Interviewer: The target is a bacterial integrase DNA-binding domain-containing protein: MSLTDIACKNAKCADGRAYQRFADSGGLYLEVTATGSKLWRWKYSVNVKEKRLAVGVYPEVTLAQARRARDDAPLVLKGCTDQN

The starting minibinder is: SFAESFIYIAELAVTAKTKKEYLAALNMLDNFITAYKKANGKSKDGKRVVKIAKRFLKYFKSAFEKYKKAGKFEPEQ

Modelled complex:
């Protein structure tokens, strides 16, 4: 399920949680912290480990910009991984 | 590895609370890319990594200017 601009604007961390994540597609998600910060992160796997790349802060980095960063992220990480 | 360092520095940038912290993270990323280019920039793979890593730096630099205008940073003490 993909995010919309309205969903990003209205996203909130539920009471009692340190953070709450709202998925877009392709491993991109918006992480809303208890303090109200909204961070764009891209989730990927290297071997058996799940990793996350920070790509920006909403709303200054828009949904469209975060999606572009997501599309670039594998190319950076593919070139820098274990060389296997 | 470069990927691990890149991920760490990107995290510092997006969690920065002051303009000084954000700029320090950008400078770290720029320096890291420069060092990587010096060591690996002659190969096709190294050139590709450098090009894309610089694109990410551009994203973070653009975001800094927007964050500054939006007042996202805490006042310097």
């Amino acid at each position: 399920m993909s995010l919309t601009d309205i969903a990003c604007k209205n996203a909130k961390c539920a009471d009692g949680r340190a953070y709450q994540r709202f998925a877009d597609s392709g491993g991109l998600y918006l992480e809303v912290t208890a303090t109200g910060s909204k961070l764009w992160r891209w989730k990927y796997s290297v071997n058996v480990k799940e990793k996350r790349l920070a790509v920006g802060v909403y709303p200054e980095v828009t949904l469209a910009q975060a999606r572009r960063a997501r599309d670039d992220a594998p190319l950076v990480l593919k070139g820098c991984t274990d060389q296997n | 590895s470069f990927a691990e360092s890149f991920i760490y520095i990107a995290e510092l940038a997006v969690t920065a609370k002051t303009k000084k912290e954000y700029l320090a993270a950008l400078n770290m990323l720029d320096n890291f890319i420069t060092a990587y280019k010096k060591a690996n920039g002659k190969s096709k793979d190294g050139k590709r990594v450098v090009k894309i890593a610089k694109r990410f730096l551009k994203y973070f630099k653009s975001a800094f200017e927007k964050y500054k205008k939006a007042g996202k940073f805490e006042p310097e003490q």

Designer: All structures and outcomes here are computed, and none has been checked by experiment.

Interviewer: What happens with aspartates in place of the binder's Lys66 and Pro75?

Designer: Lys66, in helix 3, rests against target Glu60 and hydrogen-bonds to its backbone, while Pro75, in a loop, makes no lasting contact. The design ranks far worse than the start, with no reliable bound arrangement. Asp66 may repel Glu60, though either change could be responsible.

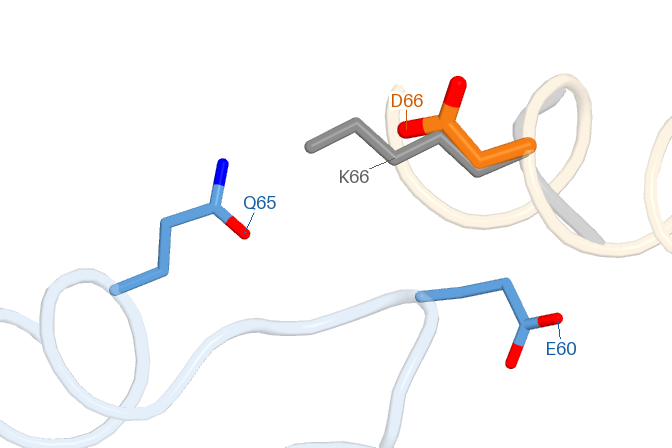
Aspartate (orange) in place of Lys66 (gray), overlaid on the earlier pose near target Glu60 and Gln65 (blue). In every panel, a dashed line is a polar contact in that particular model; the text counts only contacts that most of the models share.

Interviewer: And glycine in place of Phe56, with glutamate in place of Tyr59?

Designer: Both helix 3 residues touch target Ala69, and Phe56 also meets target Leu53, Asp72, Ala73 and Val76. The predicted effect is strongly negative. The binder finds no convincing position, plausibly because both rings covered a largely nonpolar patch.

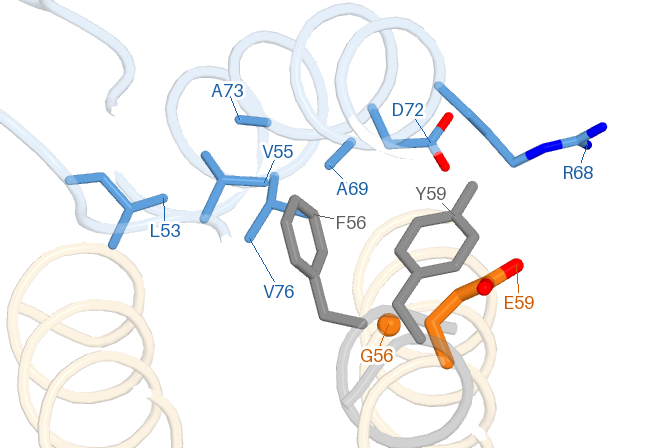
Glycine and glutamate in place of Phe56 and Tyr59, near target Leu53, Ala69 and Val76.

Interviewer: What about lysine in place of Arg48 and asparagine in place of Phe56?

Designer: Arg48, in helix 3, only grazes target Leu75, while Phe56 covers that same patch. This is computed to be highly unfavorable, and the docking becomes uncertain. Losing the ring is the likelier cause, but that change is not isolated.

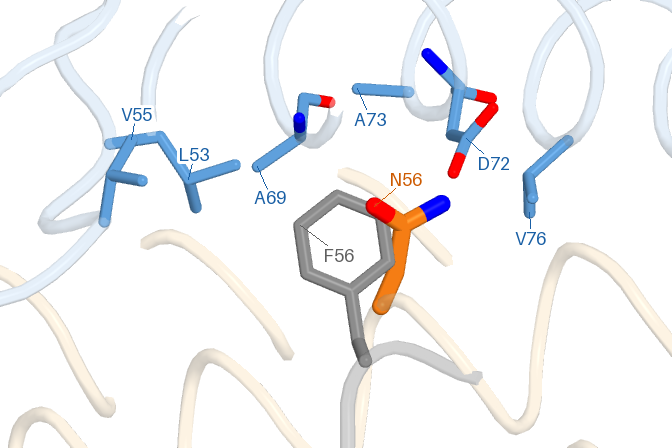
Asparagine in place of Phe56, near target Leu53, Ala73 and Val76.

Interviewer: Arginine in place of Tyr67?

Designer: Tyr67, in helix 3, lies against target Val57 and Glu60. The design ranks far better and becomes the running best. Arg67 forms a salt bridge with Glu60, which probably drives the gain. Binder Tyr59 also gains a hydrogen bond to the backbone of target Val55.

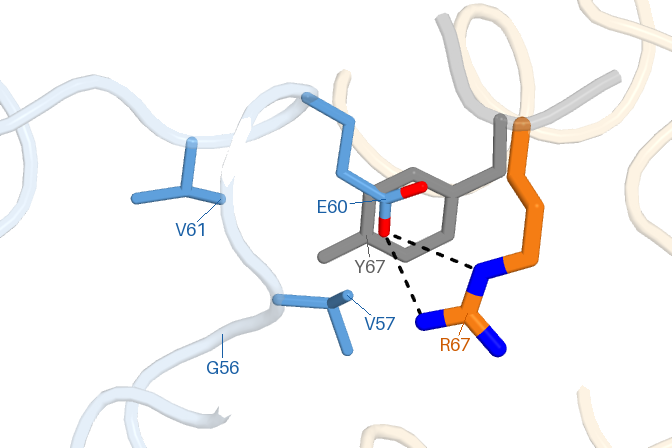
Arginine in place of Tyr67, near target Val57 and Glu60.

Interviewer: How about threonine in place of Phe2 and tyrosine in place of Val14?

Designer: In helix 1, Phe2 contacts target Val76 and Cys80, and Val14 contacts target Ala54 and Gly56. The modelled interaction gets much weaker, leaving no dependable pose. A rigid ring may crowd the target strand, or threonine may give up useful packing.

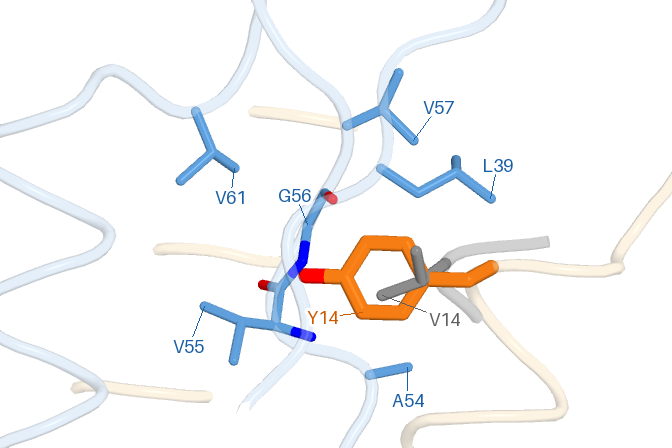
Tyrosine in place of Val14, near target Ala54 and Gly56.

Interviewer: Methionine in place of Arg67?

Designer: That removes the charge paired with target Glu60, and the design is inferior by the score. Met67 touches target Val57 and Glu60, as tyrosine did. Binder Lys72 picks up a salt bridge to Glu60, apparently without making up for arginine's.

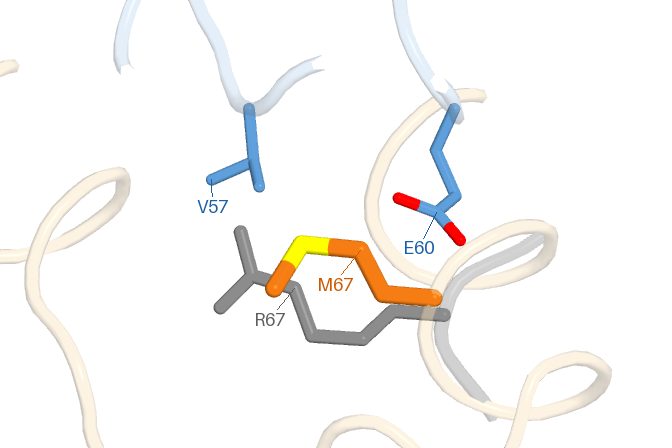
Methionine in place of Arg67, near target Val57 and Glu60.

Interviewer: What does histidine in place of Phe60 do?

Designer: Phe60, in helix 3, just brushes target Ala54 and Val55. The design ranks far worse. His60 makes little contact either. Binder Phe2, Phe6 and Val49 lose packing on the target helix, and binder Arg55 nears the like-charged target Arg68, so the harm may be indirect.

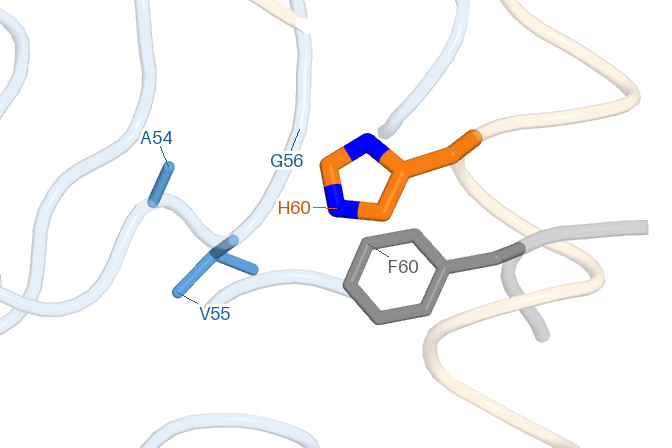
Histidine in place of Phe60, near target Ala54, Val55 and Gly56.

Interviewer: Isoleucine in place of Tyr59?

Designer: Tyr59 touches target Val55, Val61 and Ala69, and has that backbone hydrogen bond. The ranking is essentially unchanged, so tyrosine stays. Ile59 keeps only the Val61 contact, but binder Phe56 and Phe60 settle onto target Leu53 and Val55, perhaps compensating.

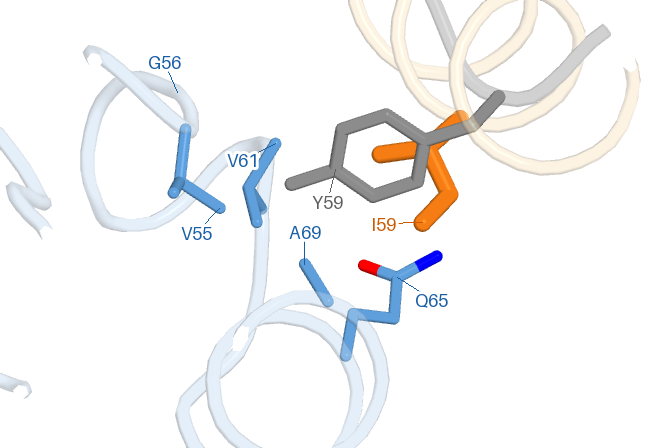
Isoleucine in place of Tyr59, near target Val55, Val61 and Ala69.

Interviewer: And leucine in place of Arg55, with phenylalanine in place of Ala63?

Designer: In helix 3, Arg55 forms a salt bridge with target Asp72, and Ala63 skims target Glu60 and Val61. The pair is computed to be very unfavorable. Leu55 has no stable partner, Phe63 meets Val61, and binder Tyr59 and Arg67 lose contacts. The missing bridge, the added bulk or both could explain it.

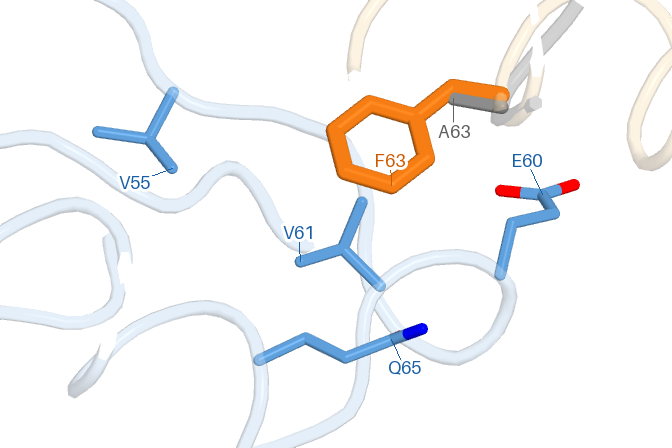
Phenylalanine in place of Ala63, near target Glu60 and Val61.

Interviewer: Isoleucine in place of Glu11, and histidine in place of Lys66?

Designer: Glu11, in helix 1, pairs with target Arg41, and Lys66 bonds to the backbone of target Glu60. The modelled interaction gets far weaker, and no trustworthy pose emerges. Losing either polar contact might be responsible.

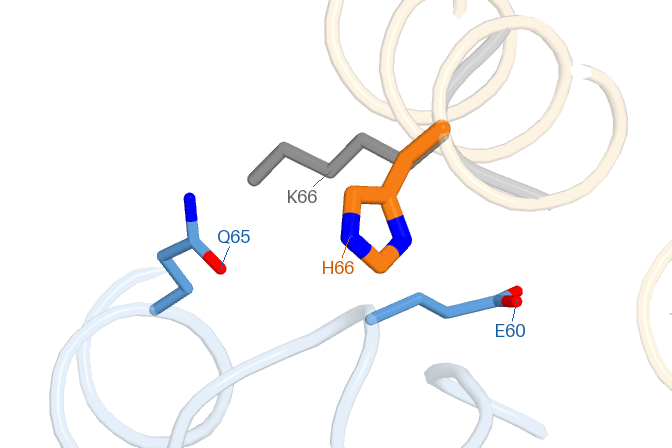
Histidine in place of Lys66, overlaid on the earlier pose near target Glu60 and Gln65.

Interviewer: What about valine in place of Tyr59?

Designer: The tyrosine still reaches target Val55, Val61 and Ala69. Valine is superior by the score and is carried forward. It only grazes target Val61 and Gln65, while binder Phe56, Phe60 and Ala63 gain packing. A smaller residue may let the helix seat better, though isoleucine brings similar contacts without the gain.

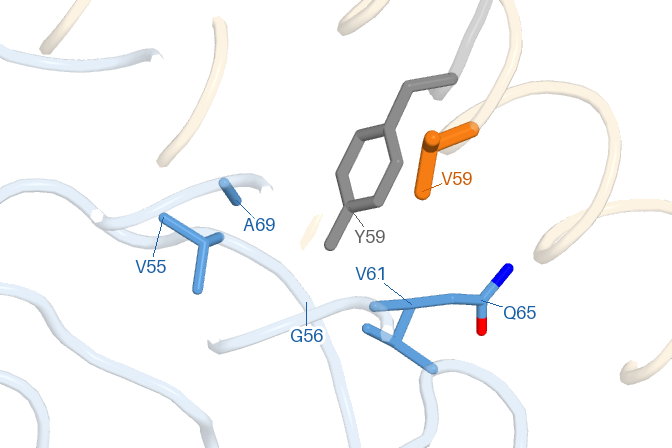
Valine in place of Tyr59, near target Val61 and Gln65.

Interviewer: Methionine in place of Asp45, with histidine in place of Phe60?

Designer: Asp45, in helix 3, has no regular partner, and Phe60 now rests on target Val55. The predicted effect is positive, and both changes join the running best. Met45 lies against target Leu75, Lys78 and Gly79, and His60 hydrogen-bonds to the backbone of Val55. Histidine alone ranked far worse earlier, so methionine's packing may outweigh it, or binder Val59 may give it a better setting.

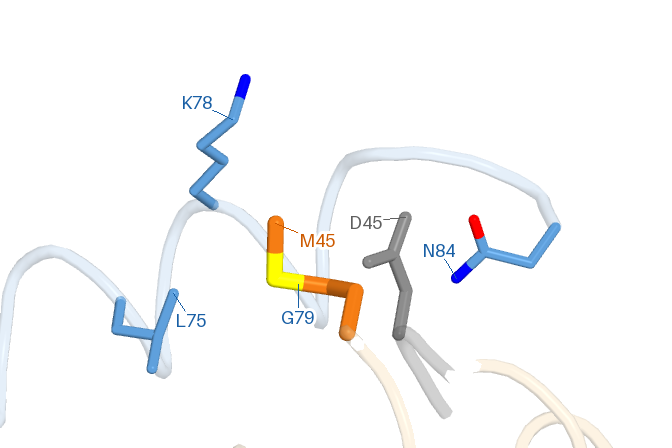
Methionine in place of Asp45, near target Leu75, Lys78 and Gly79.

Interviewer: Aspartate in place of Val14?

Designer: Val14 sits against target Ala54, Gly56 and Val57. The design ranks far worse. Asp14 keeps the Ala54 contact and forms a salt bridge with target Arg41, but binder Glu11 loses its own. Trading bridges probably cannot repay the lost packing and the cost of partly burying a charge.

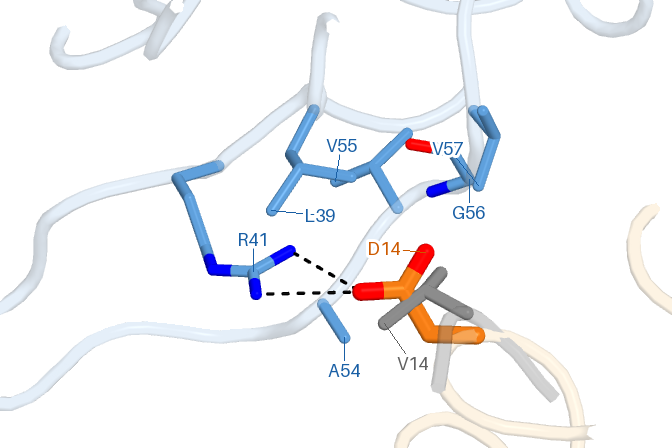
Aspartate in place of Val14, near target Arg41 and Ala54.

Interviewer: And methionine in place of Phe2?

Designer: Phe2 now touches only target Cys80. The predicted effect is neutral, so phenylalanine remains. Met2 makes the same contact, suggesting that either nonpolar side chain serves.

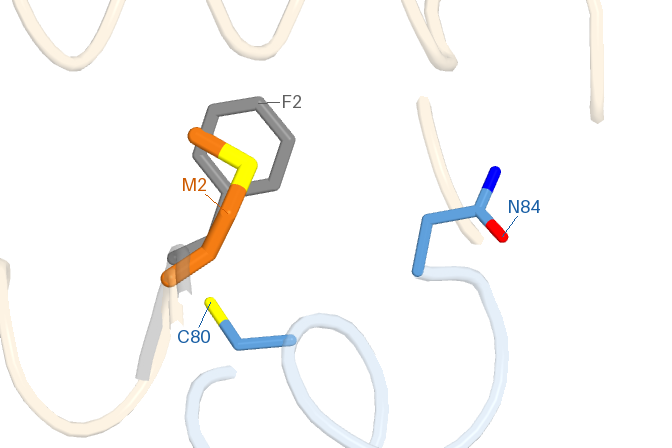
Methionine in place of Phe2, near target Cys80 and Asn84.

Interviewer: Leucine in place of Ala13, and glutamine in place of Val14?

Designer: Ala13, in helix 1, has no persistent contact, while Val14 meets target Ala54, Gly56 and Val57. The modelled interaction gets stronger, and both are kept. Leu13 stays unengaged. Gln14 lies against target Leu39 and Ala54, hydrogen-bonding to target Arg41 and the backbone of Trp40 and Gly56. Its neutral amide can both donate and accept hydrogen bonds, which likely suits these strands, though leucine may contribute.

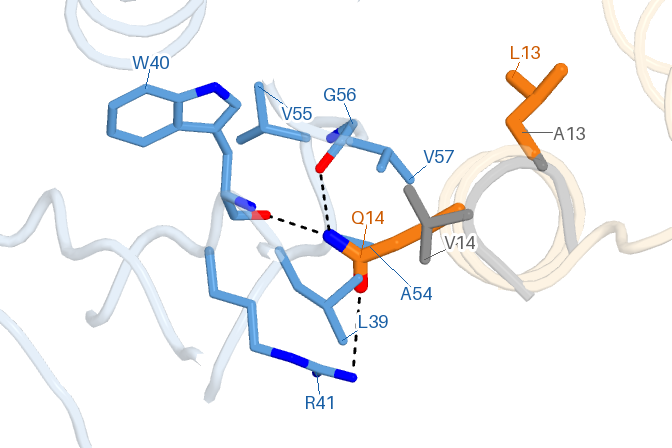
Glutamine and leucine in place of Val14 and Ala13, with target Trp40, Arg41 and Gly56.

Interviewer: Glycine in place of Ala3, and tyrosine in place of Glu11?

Designer: In helix 1, Ala3 contacts target Cys80, and Glu11 now only brushes target Arg41 and Ala54. The design ranks about the same, and neither change is kept. Both new residues make only glancing contact, while binder Lys72 pairs with target Glu60. The two positions seem to matter little here.

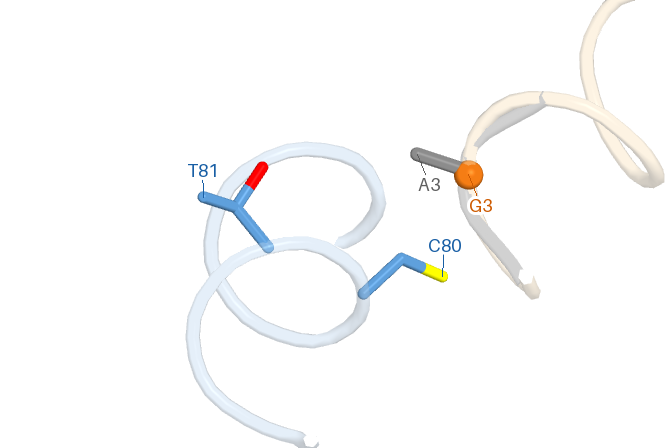
Glycine in place of Ala3, near target Cys80 and Thr81.

Interviewer: Which design is best overall?

Designer: The one carrying Leu13, Gln14, Met45, Val59, His60 and Arg67, which ranks far better than the start: SFAESFIYIAELLQTAKTKKEYLAALNMLDNFITAYKKANGKSKMGKRVVKIAKRFLKVHKSAFEKRKKAGKFEPEQ

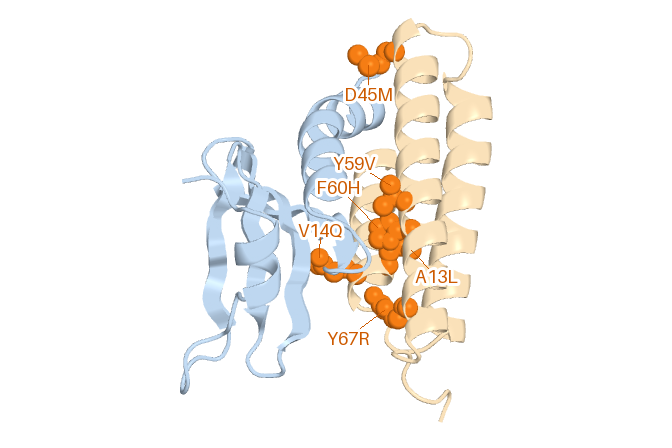
The final complex, with the target pale blue, the binder pale orange and the changed side chains as orange spheres.

Interviewer: So what does this target want from a binder?

Designer: The predictions favor a nonpolar core, with binder Phe6, Ile7, Ile52 and Phe56 covering target Leu53, Val55 and Leu75 to Leu77, extended by binder Met45. Around it they favor matched polar partners: glutamine at 14 for the target strands, Arg55 for target Asp72, and Lys66 and Arg67 for target Glu60. Position 59 does best with a small valine, and histidine at 60 is favored only alongside Val59 and Met45.

They disfavor aspartate at 14 and an uncharged residue at 67. Judging from paired changes, they also argue against removing the ring at 56, adding one at 14 or 63, and giving up Arg55 or Lys66.